# Design review: a minibinder for a bacterial Cu(I)-responsive transcriptional regulator

An arginine projects from a helix of this bacterial Cu(I)-responsive transcriptional regulator, with a lysine and a histidine close by. A loop carrying two more arginines, a glycine and a tyrosine forms the other part of the site. All structures and binding outcomes here are computed predictions, not laboratory measurements.

Target sequence: MNIGELAKNSGVNSKMIRHYESIKLIPKAQRNSSGYRVYGDKDVHTLSFVRRARSLGFPLEEIKLLLGLWKNKKRTSSKVKELAQKHIDELQNKIDDLQSMRDSLDHLVKNCHGDDRPDCPIIESLSK

Starting binder, 83 residues: GGPLSPAQKAEMKRRLRKVFKKKFPNASPKEVDYLVVDTVDVIEDNYLSEEQFDMLLEFLRNKPMKPEDAPVVIDEEFVPALQ

Backbone model:
Amino acid sequence: MNIGELAKNSGVNSKMIRHYESIKLIPKAQRNSSGYRVYGDKDVHTLSFVRRARSLGFPLEEIKLLLGLWKNKKRTSSKVKELAQKHIDELQNKIDDLQSMRDSLDHLVKNCHGDDRPDCPIIESLSK
Amino acid sequence: GGPLSPAQKAEMKRRLRKVFKKKFPNASPKEVDYLVVDTVDVIEDNYLSEEQFDMLLEFLRNKPMKPEDAPVVIDEEFVPALQ
């Protein structure tokens, strides 16, 4: 199949397919006699794997490691679990940060009168 | 734009090949052929007009890059600049 058909079947657009090849996340495409890129079902599965890992928030460096583990028949589940646990911890830190931001803004909003007066604790906090 | 006719593709390939041979004199004929067909794919993916294609040729003449990077540089630098 060509790059356009791969994009349709994998849910990864052609620009991202070219980008992933350029950063060596996926191997260089094979070429036909006319020089066009040629792909198969294995490439659809590889890109679908990448798309799903991206949707979980994995950075590209970790997706490269996960792809290597997925293709390695001698992989250990402990290494995969280690990578996933590290990512869970990073996501938890982001949740905690977002919750702290939400709580701070909620406090400022609760102390704002919300009418046409010009004084505002939200603006005062941001202007410090 | 829209889908390129076979004649339009052939002319675009001819002009791209000329630019890439000059820009990358050490690239093999196969490397140049790959750059040409990849660039036509980018042109079609982004529905570039003939005017925007002329702008792309000038961008390629002036922008320093490695041969292997050309399709990605077009995607990431040229296409976004067309706003």

In the starting complex, binder D45 on helix 2 and D75 on helix 4 form salt bridges with that helical arginine, target R18. Helix 2 also meets the target loop through binder Y34, V37 and D38. Each variant is made from the current lead and compared with it.

## Helix 2 and the target arginines

D41Q/P71V is expected to enhance affinity and becomes the current lead. On helix 2, binder D41 only grazes target I3, R18 and Y36, whereas the longer, neutral glutamine rests against I3. Binder position 71, on helix 4, stays at the fringe of target R18, and binder V42 loses its contact with that arginine. Neither mutation can be credited separately.

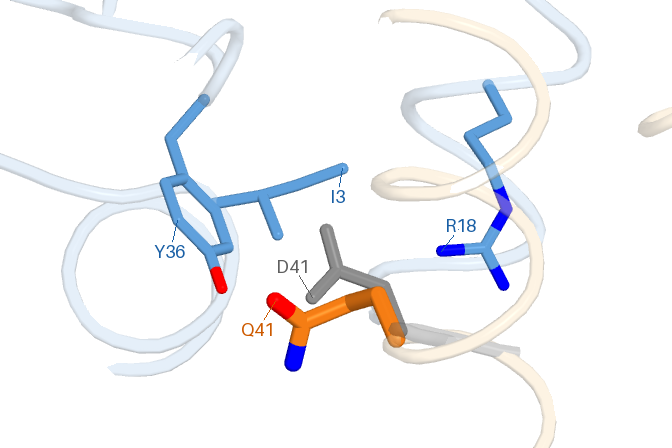
D41Q beside target I3, R18 and Y36, with the old side chain gray, the new one orange and target residues blue. Each close-up shows one of several predicted models, with close polar atoms joined by dashes; some don't hold up in repeat predictions, and the text doesn't count them.

D38T is expected to reduce affinity sharply. Binder D38 forms salt bridges with both R31 and R37 of the target loop, and with threonine there the binder has no reliable placement. A neutral, branched side chain presumably cannot replace a carboxylate shared by two arginines.

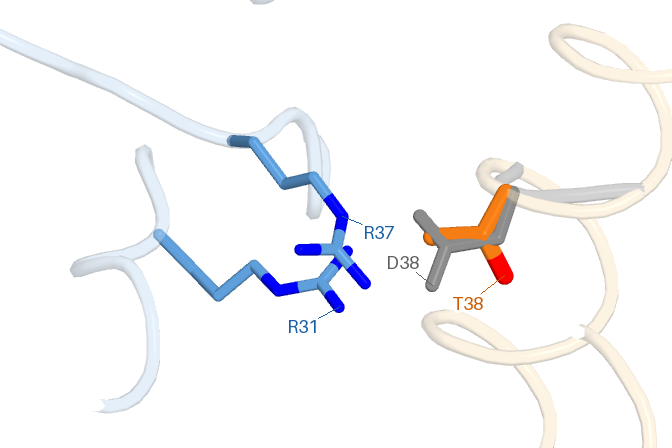
D38T laid onto the lead's pose, near target R31 and R37.

With D38E, a large loss of predicted affinity follows as well. The charge is preserved, yet the complex can no longer be modelled with confidence. Together with the threonine result, this suggests that the arginine pair needs both a negative charge and the short reach of aspartate.

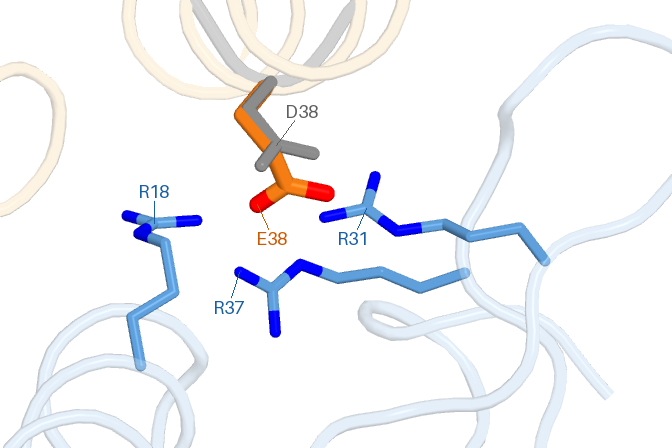
D38E laid onto the lead's pose, with target R18, R31 and R37.

D45E is expected to enhance affinity and is carried forward. Binder E45 keeps the salt bridge to target R18 and adds a hydrogen bond to target S14. The extra methylene probably lets the carboxylate reach both partners, so the same substitution has opposite effects two helical turns apart.

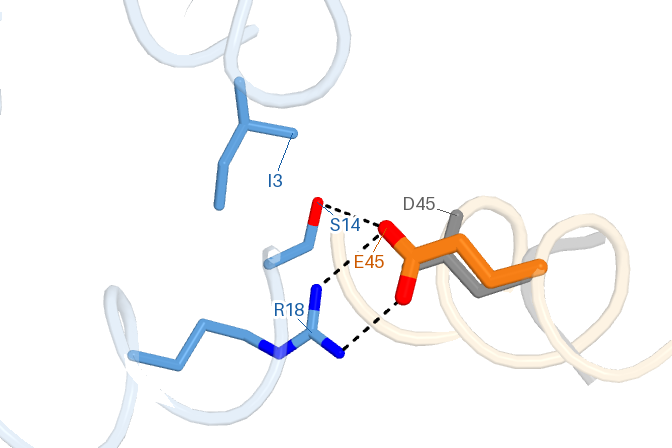
D45E with target I3, S14 and R18.

## Helices 2 and 4 across the site

For V37I/D75V/E76Y, the expectation is much lower affinity. Binder I37 lies against target G35 and Y36 as valine does. On helix 4, V75 still touches target K15 but loses both the backbone hydrogen bond to it and the salt bridge to target R18. Binder Y76 trades a hydrogen bond to target H19 for packing against K15 and H19. The lost salt bridge is a plausible cause, though the three mutations are not separated.

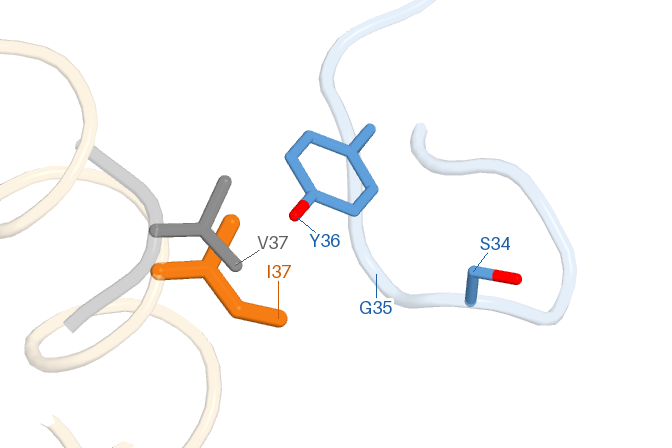
V37I against target S34, G35 and Y36.

Q41W/E45A/E76W is expected to reduce affinity greatly. In the current lead, binder Q41 now rests on target Y36, E45 engages target S14 and R18, and E76 hydrogen-bonds to target H19. The variant yields no dependable binding mode. Removing two acids from a basic interface could be responsible, as could the bulk of two tryptophans.

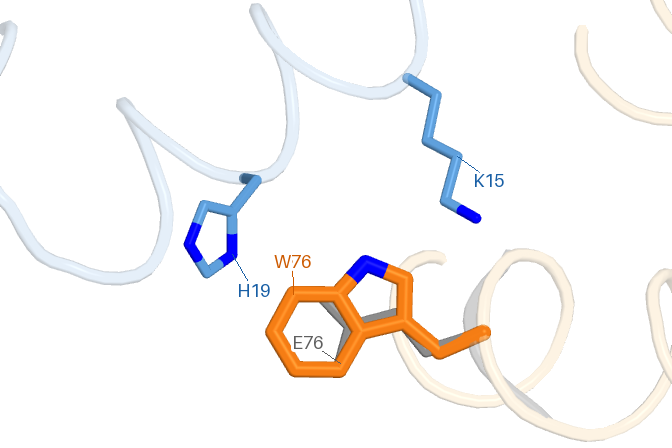
E76W laid onto the lead's pose, beside target K15 and H19.

Predicted affinity falls steeply with V72Y/D75Q. Binder Q75 remains against target K15 but loses the backbone hydrogen bond, and its link to target R18 becomes a hydrogen bond without charge pairing. Binder position 72 merely exchanges glancing contacts with target R18 and S22 for one with H19. Nearby, binder E76 leaves target H19 to form a salt bridge with K15, which apparently does not compensate.

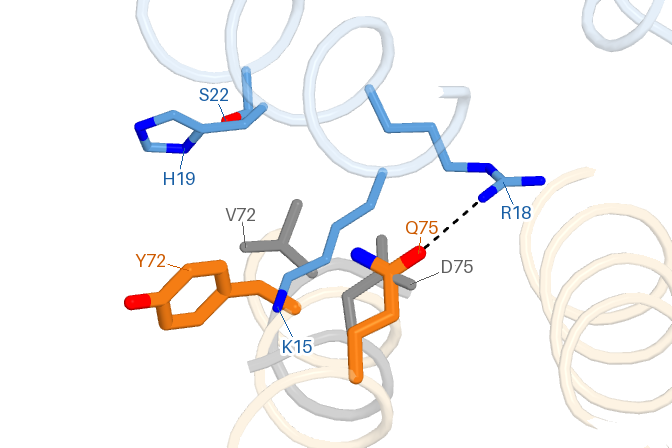
V72Y and D75Q among target K15, R18, H19 and S22.

V37R is expected to cut affinity severely. The binder's valine sits against target G35 and Y36, and its replacement leaves the docking uncertain. A long cationic side chain probably fits poorly so close to the loop backbone and to the positive charges of target R31 and R37.

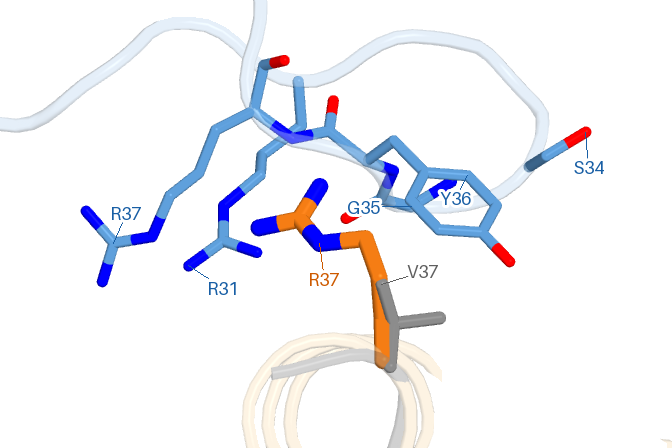
Binder V37R laid onto the lead's pose, with target R31, S34, G35, Y36 and R37.

E45F brings a large reduction in expected affinity. Phenylalanine can supply neither the hydrogen bond to target S14 nor the salt bridge to target R18, and no trustworthy complex emerges. This position appears to need polar pairing more than hydrophobic surface.

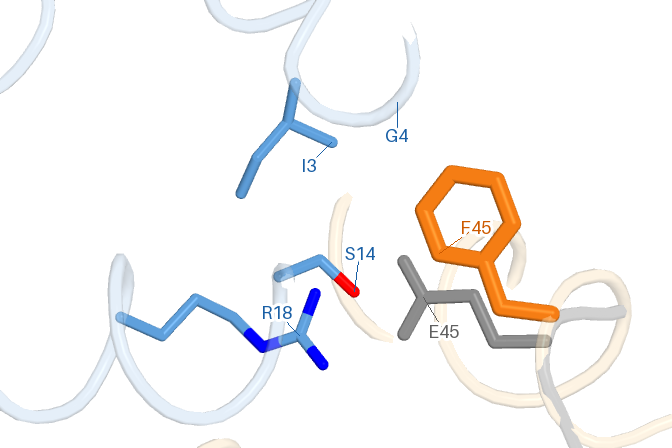
E45F near target I3, G4, S14 and R18.

D75A/P80D is expected to reduce affinity by a wide margin. Binder A75 retains only a faint contact with target K15 and no bridge to R18, while binder D80 turns a marginal contact with K15 into a salt bridge. Binder V72 and E76 gain packing against target R18 and H19, respectively. At the loop, however, binder K13 loses its hydrogen bond to target Y36 and binder V37 leaves target G35. An acid farther along the chain seems to be no substitute for one at position 75.

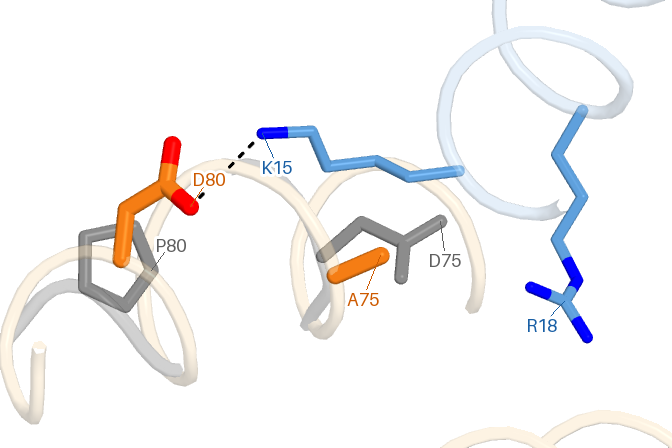
D75A and P80D with target K15 and R18.

## Around target Y36 and H19

K13S is expected to leave affinity about the same, and the current lead keeps its lysine. On helix 1, binder K13 hydrogen-bonds to target Y36, whereas serine makes no persistent target contact. That bond therefore seems to contribute little.

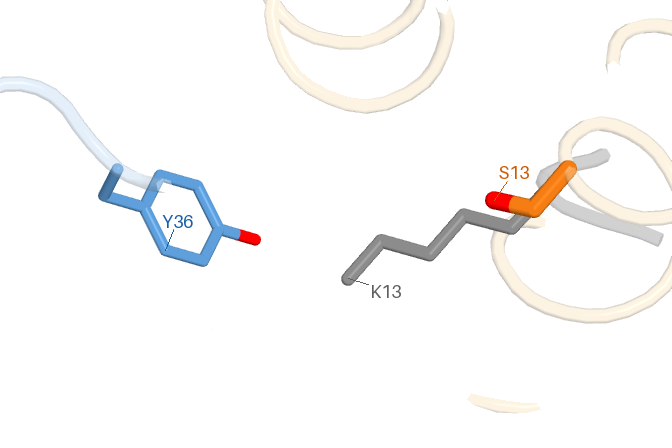
K13S beside target Y36.

An enhancement in affinity is expected from D33N/Q41D/E76F, which becomes the current lead. Binder D33 has no stable partner on the target, but N33 hydrogen-bonds to the backbone of target S34. Binder F76 gives up the hydrogen bond to target H19 and lays its ring against K15 and H19. Position 41 returns to aspartate and its light contacts, giving up packing against target Y36. An amide can donate a backbone hydrogen bond and a ring can cover a lysine's aliphatic stem, so either could explain the gain.

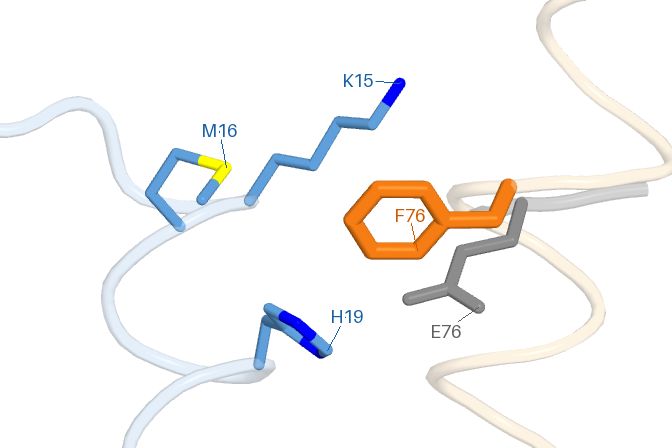
E76F with target K15, M16 and H19.

V37N/F76D is expected to reduce affinity. Binder N37 stays against target Y36 and hydrogen-bonds to the backbone of target S34 and G35, while binder D76 replaces aromatic packing with a salt bridge to target K15. These polar bonds may not repay the cost of shedding water and losing nonpolar contact, at one position or both.

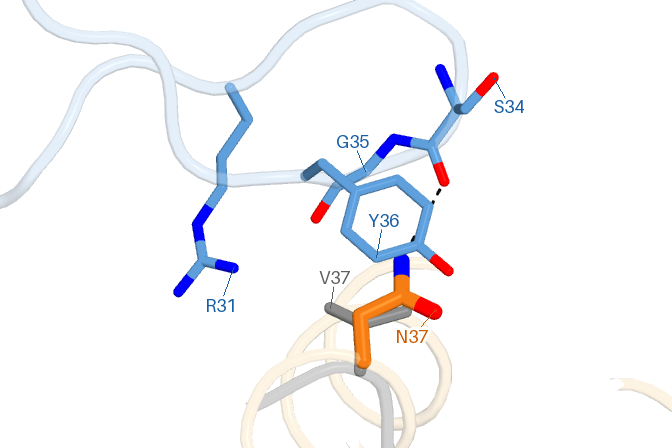
V37N beside target R31, S34, G35 and Y36.

With K9R/V71N/F76Y, expected affinity drops heavily. Binder R9 makes a hydrogen bond to target Y36, which the lysine only brushes. Binder position 71 shifts its slight contact from target R18 to target R37, and binder Y76 covers target K15 and H19 as phenylalanine does. These contacts do not explain the loss.

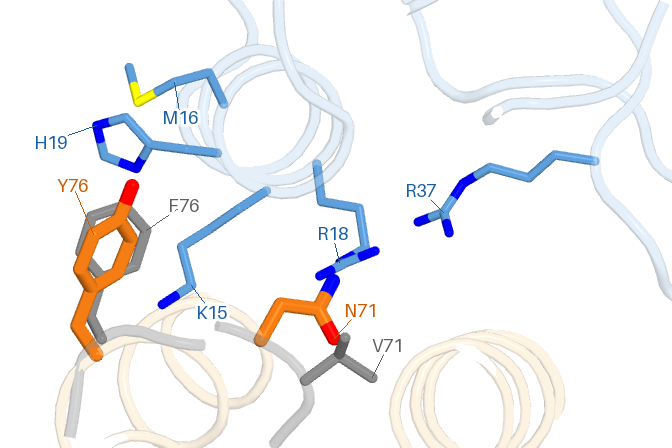
F76Y and V71N with target K15, M16, R18, H19 and R37.

V37L makes no appreciable difference to predicted affinity, so valine stays. Leucine meets the same target residues, G35 and Y36, suggesting that this patch tolerates some variation in aliphatic size and branching.

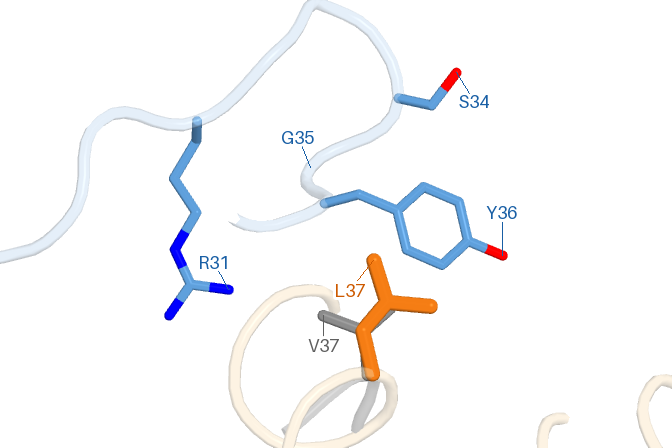
V37L near target R31, S34, G35 and Y36.

## Helix 4 at target K15 and R18

D75N is expected to reduce affinity drastically. Binder N75 preserves the packing and the backbone hydrogen bond with target K15, but the salt bridge to target R18 disappears. Because asparagine closely matches aspartate in shape, this single mutation points to charge as the requirement. That reading also fits the variants with valine, glutamine or alanine here.

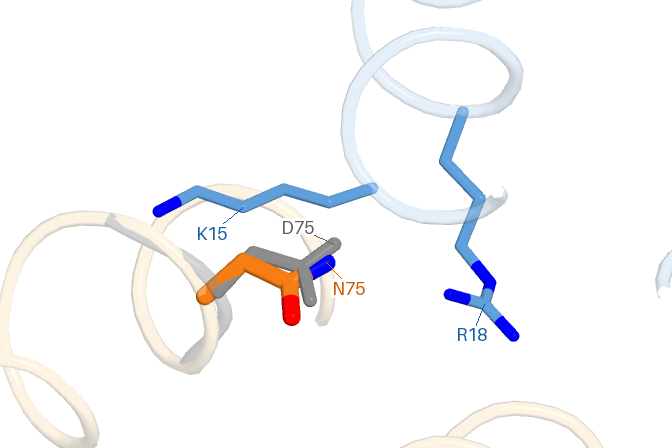
D75N with target K15 and R18.

## The interface as a whole

The best design is the lead obtained with D33N/Q41D/E76F. It differs from the start by D33N/D45E/P71V/E76F, has a confidently modelled interface, and is expected to have much higher affinity than the starting binder.

Final sequence: GGPLSPAQKAEMKRRLRKVFKKKFPNASPKEVNYLVVDTVDVIEENYLSEEQFDMLLEFLRNKPMKPEDAVVVIDFEFVPALQ

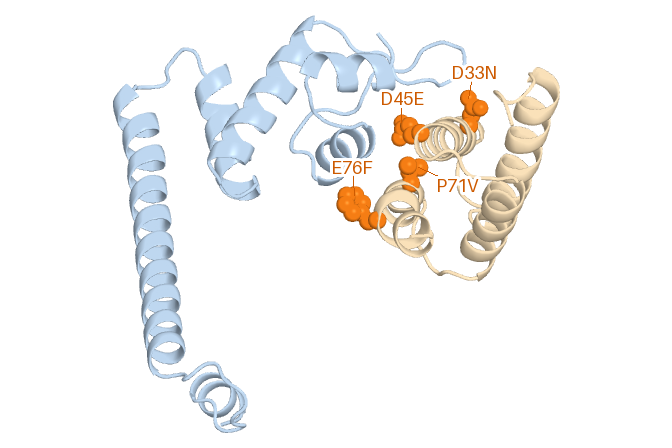
The final complex, with the target pale blue, the binder pale orange and side chains that differ from the start as orange spheres.

Above all, the predictions favor three precisely placed acids on the binder: D38 for target R31 and R37, E45 for target S14 and R18, and D75 for target R18. Length matters along with charge, since aspartate is preferred at 38 and glutamate at 45.

Around these acids, they favor a modest aliphatic residue, valine or leucine, at binder 37 against target G35 and Y36. Binder F76 against target K15 and H19, and binder N33 at the loop backbone, are supported only as part of a combined change, as is binder V71. Binder Y34 rests on target R31 and G35 but is untested, and the hydrogen bond from binder K13 appears dispensable.

The predictions argue against neutralizing any of the three acids, lengthening binder D38, or placing arginine at binder 37. Tyrosine and tryptophan at binder 76 warrant caution, although they occur only alongside other mutations. In these variants, new polar contacts elsewhere never make up for a lost salt bridge to target R18.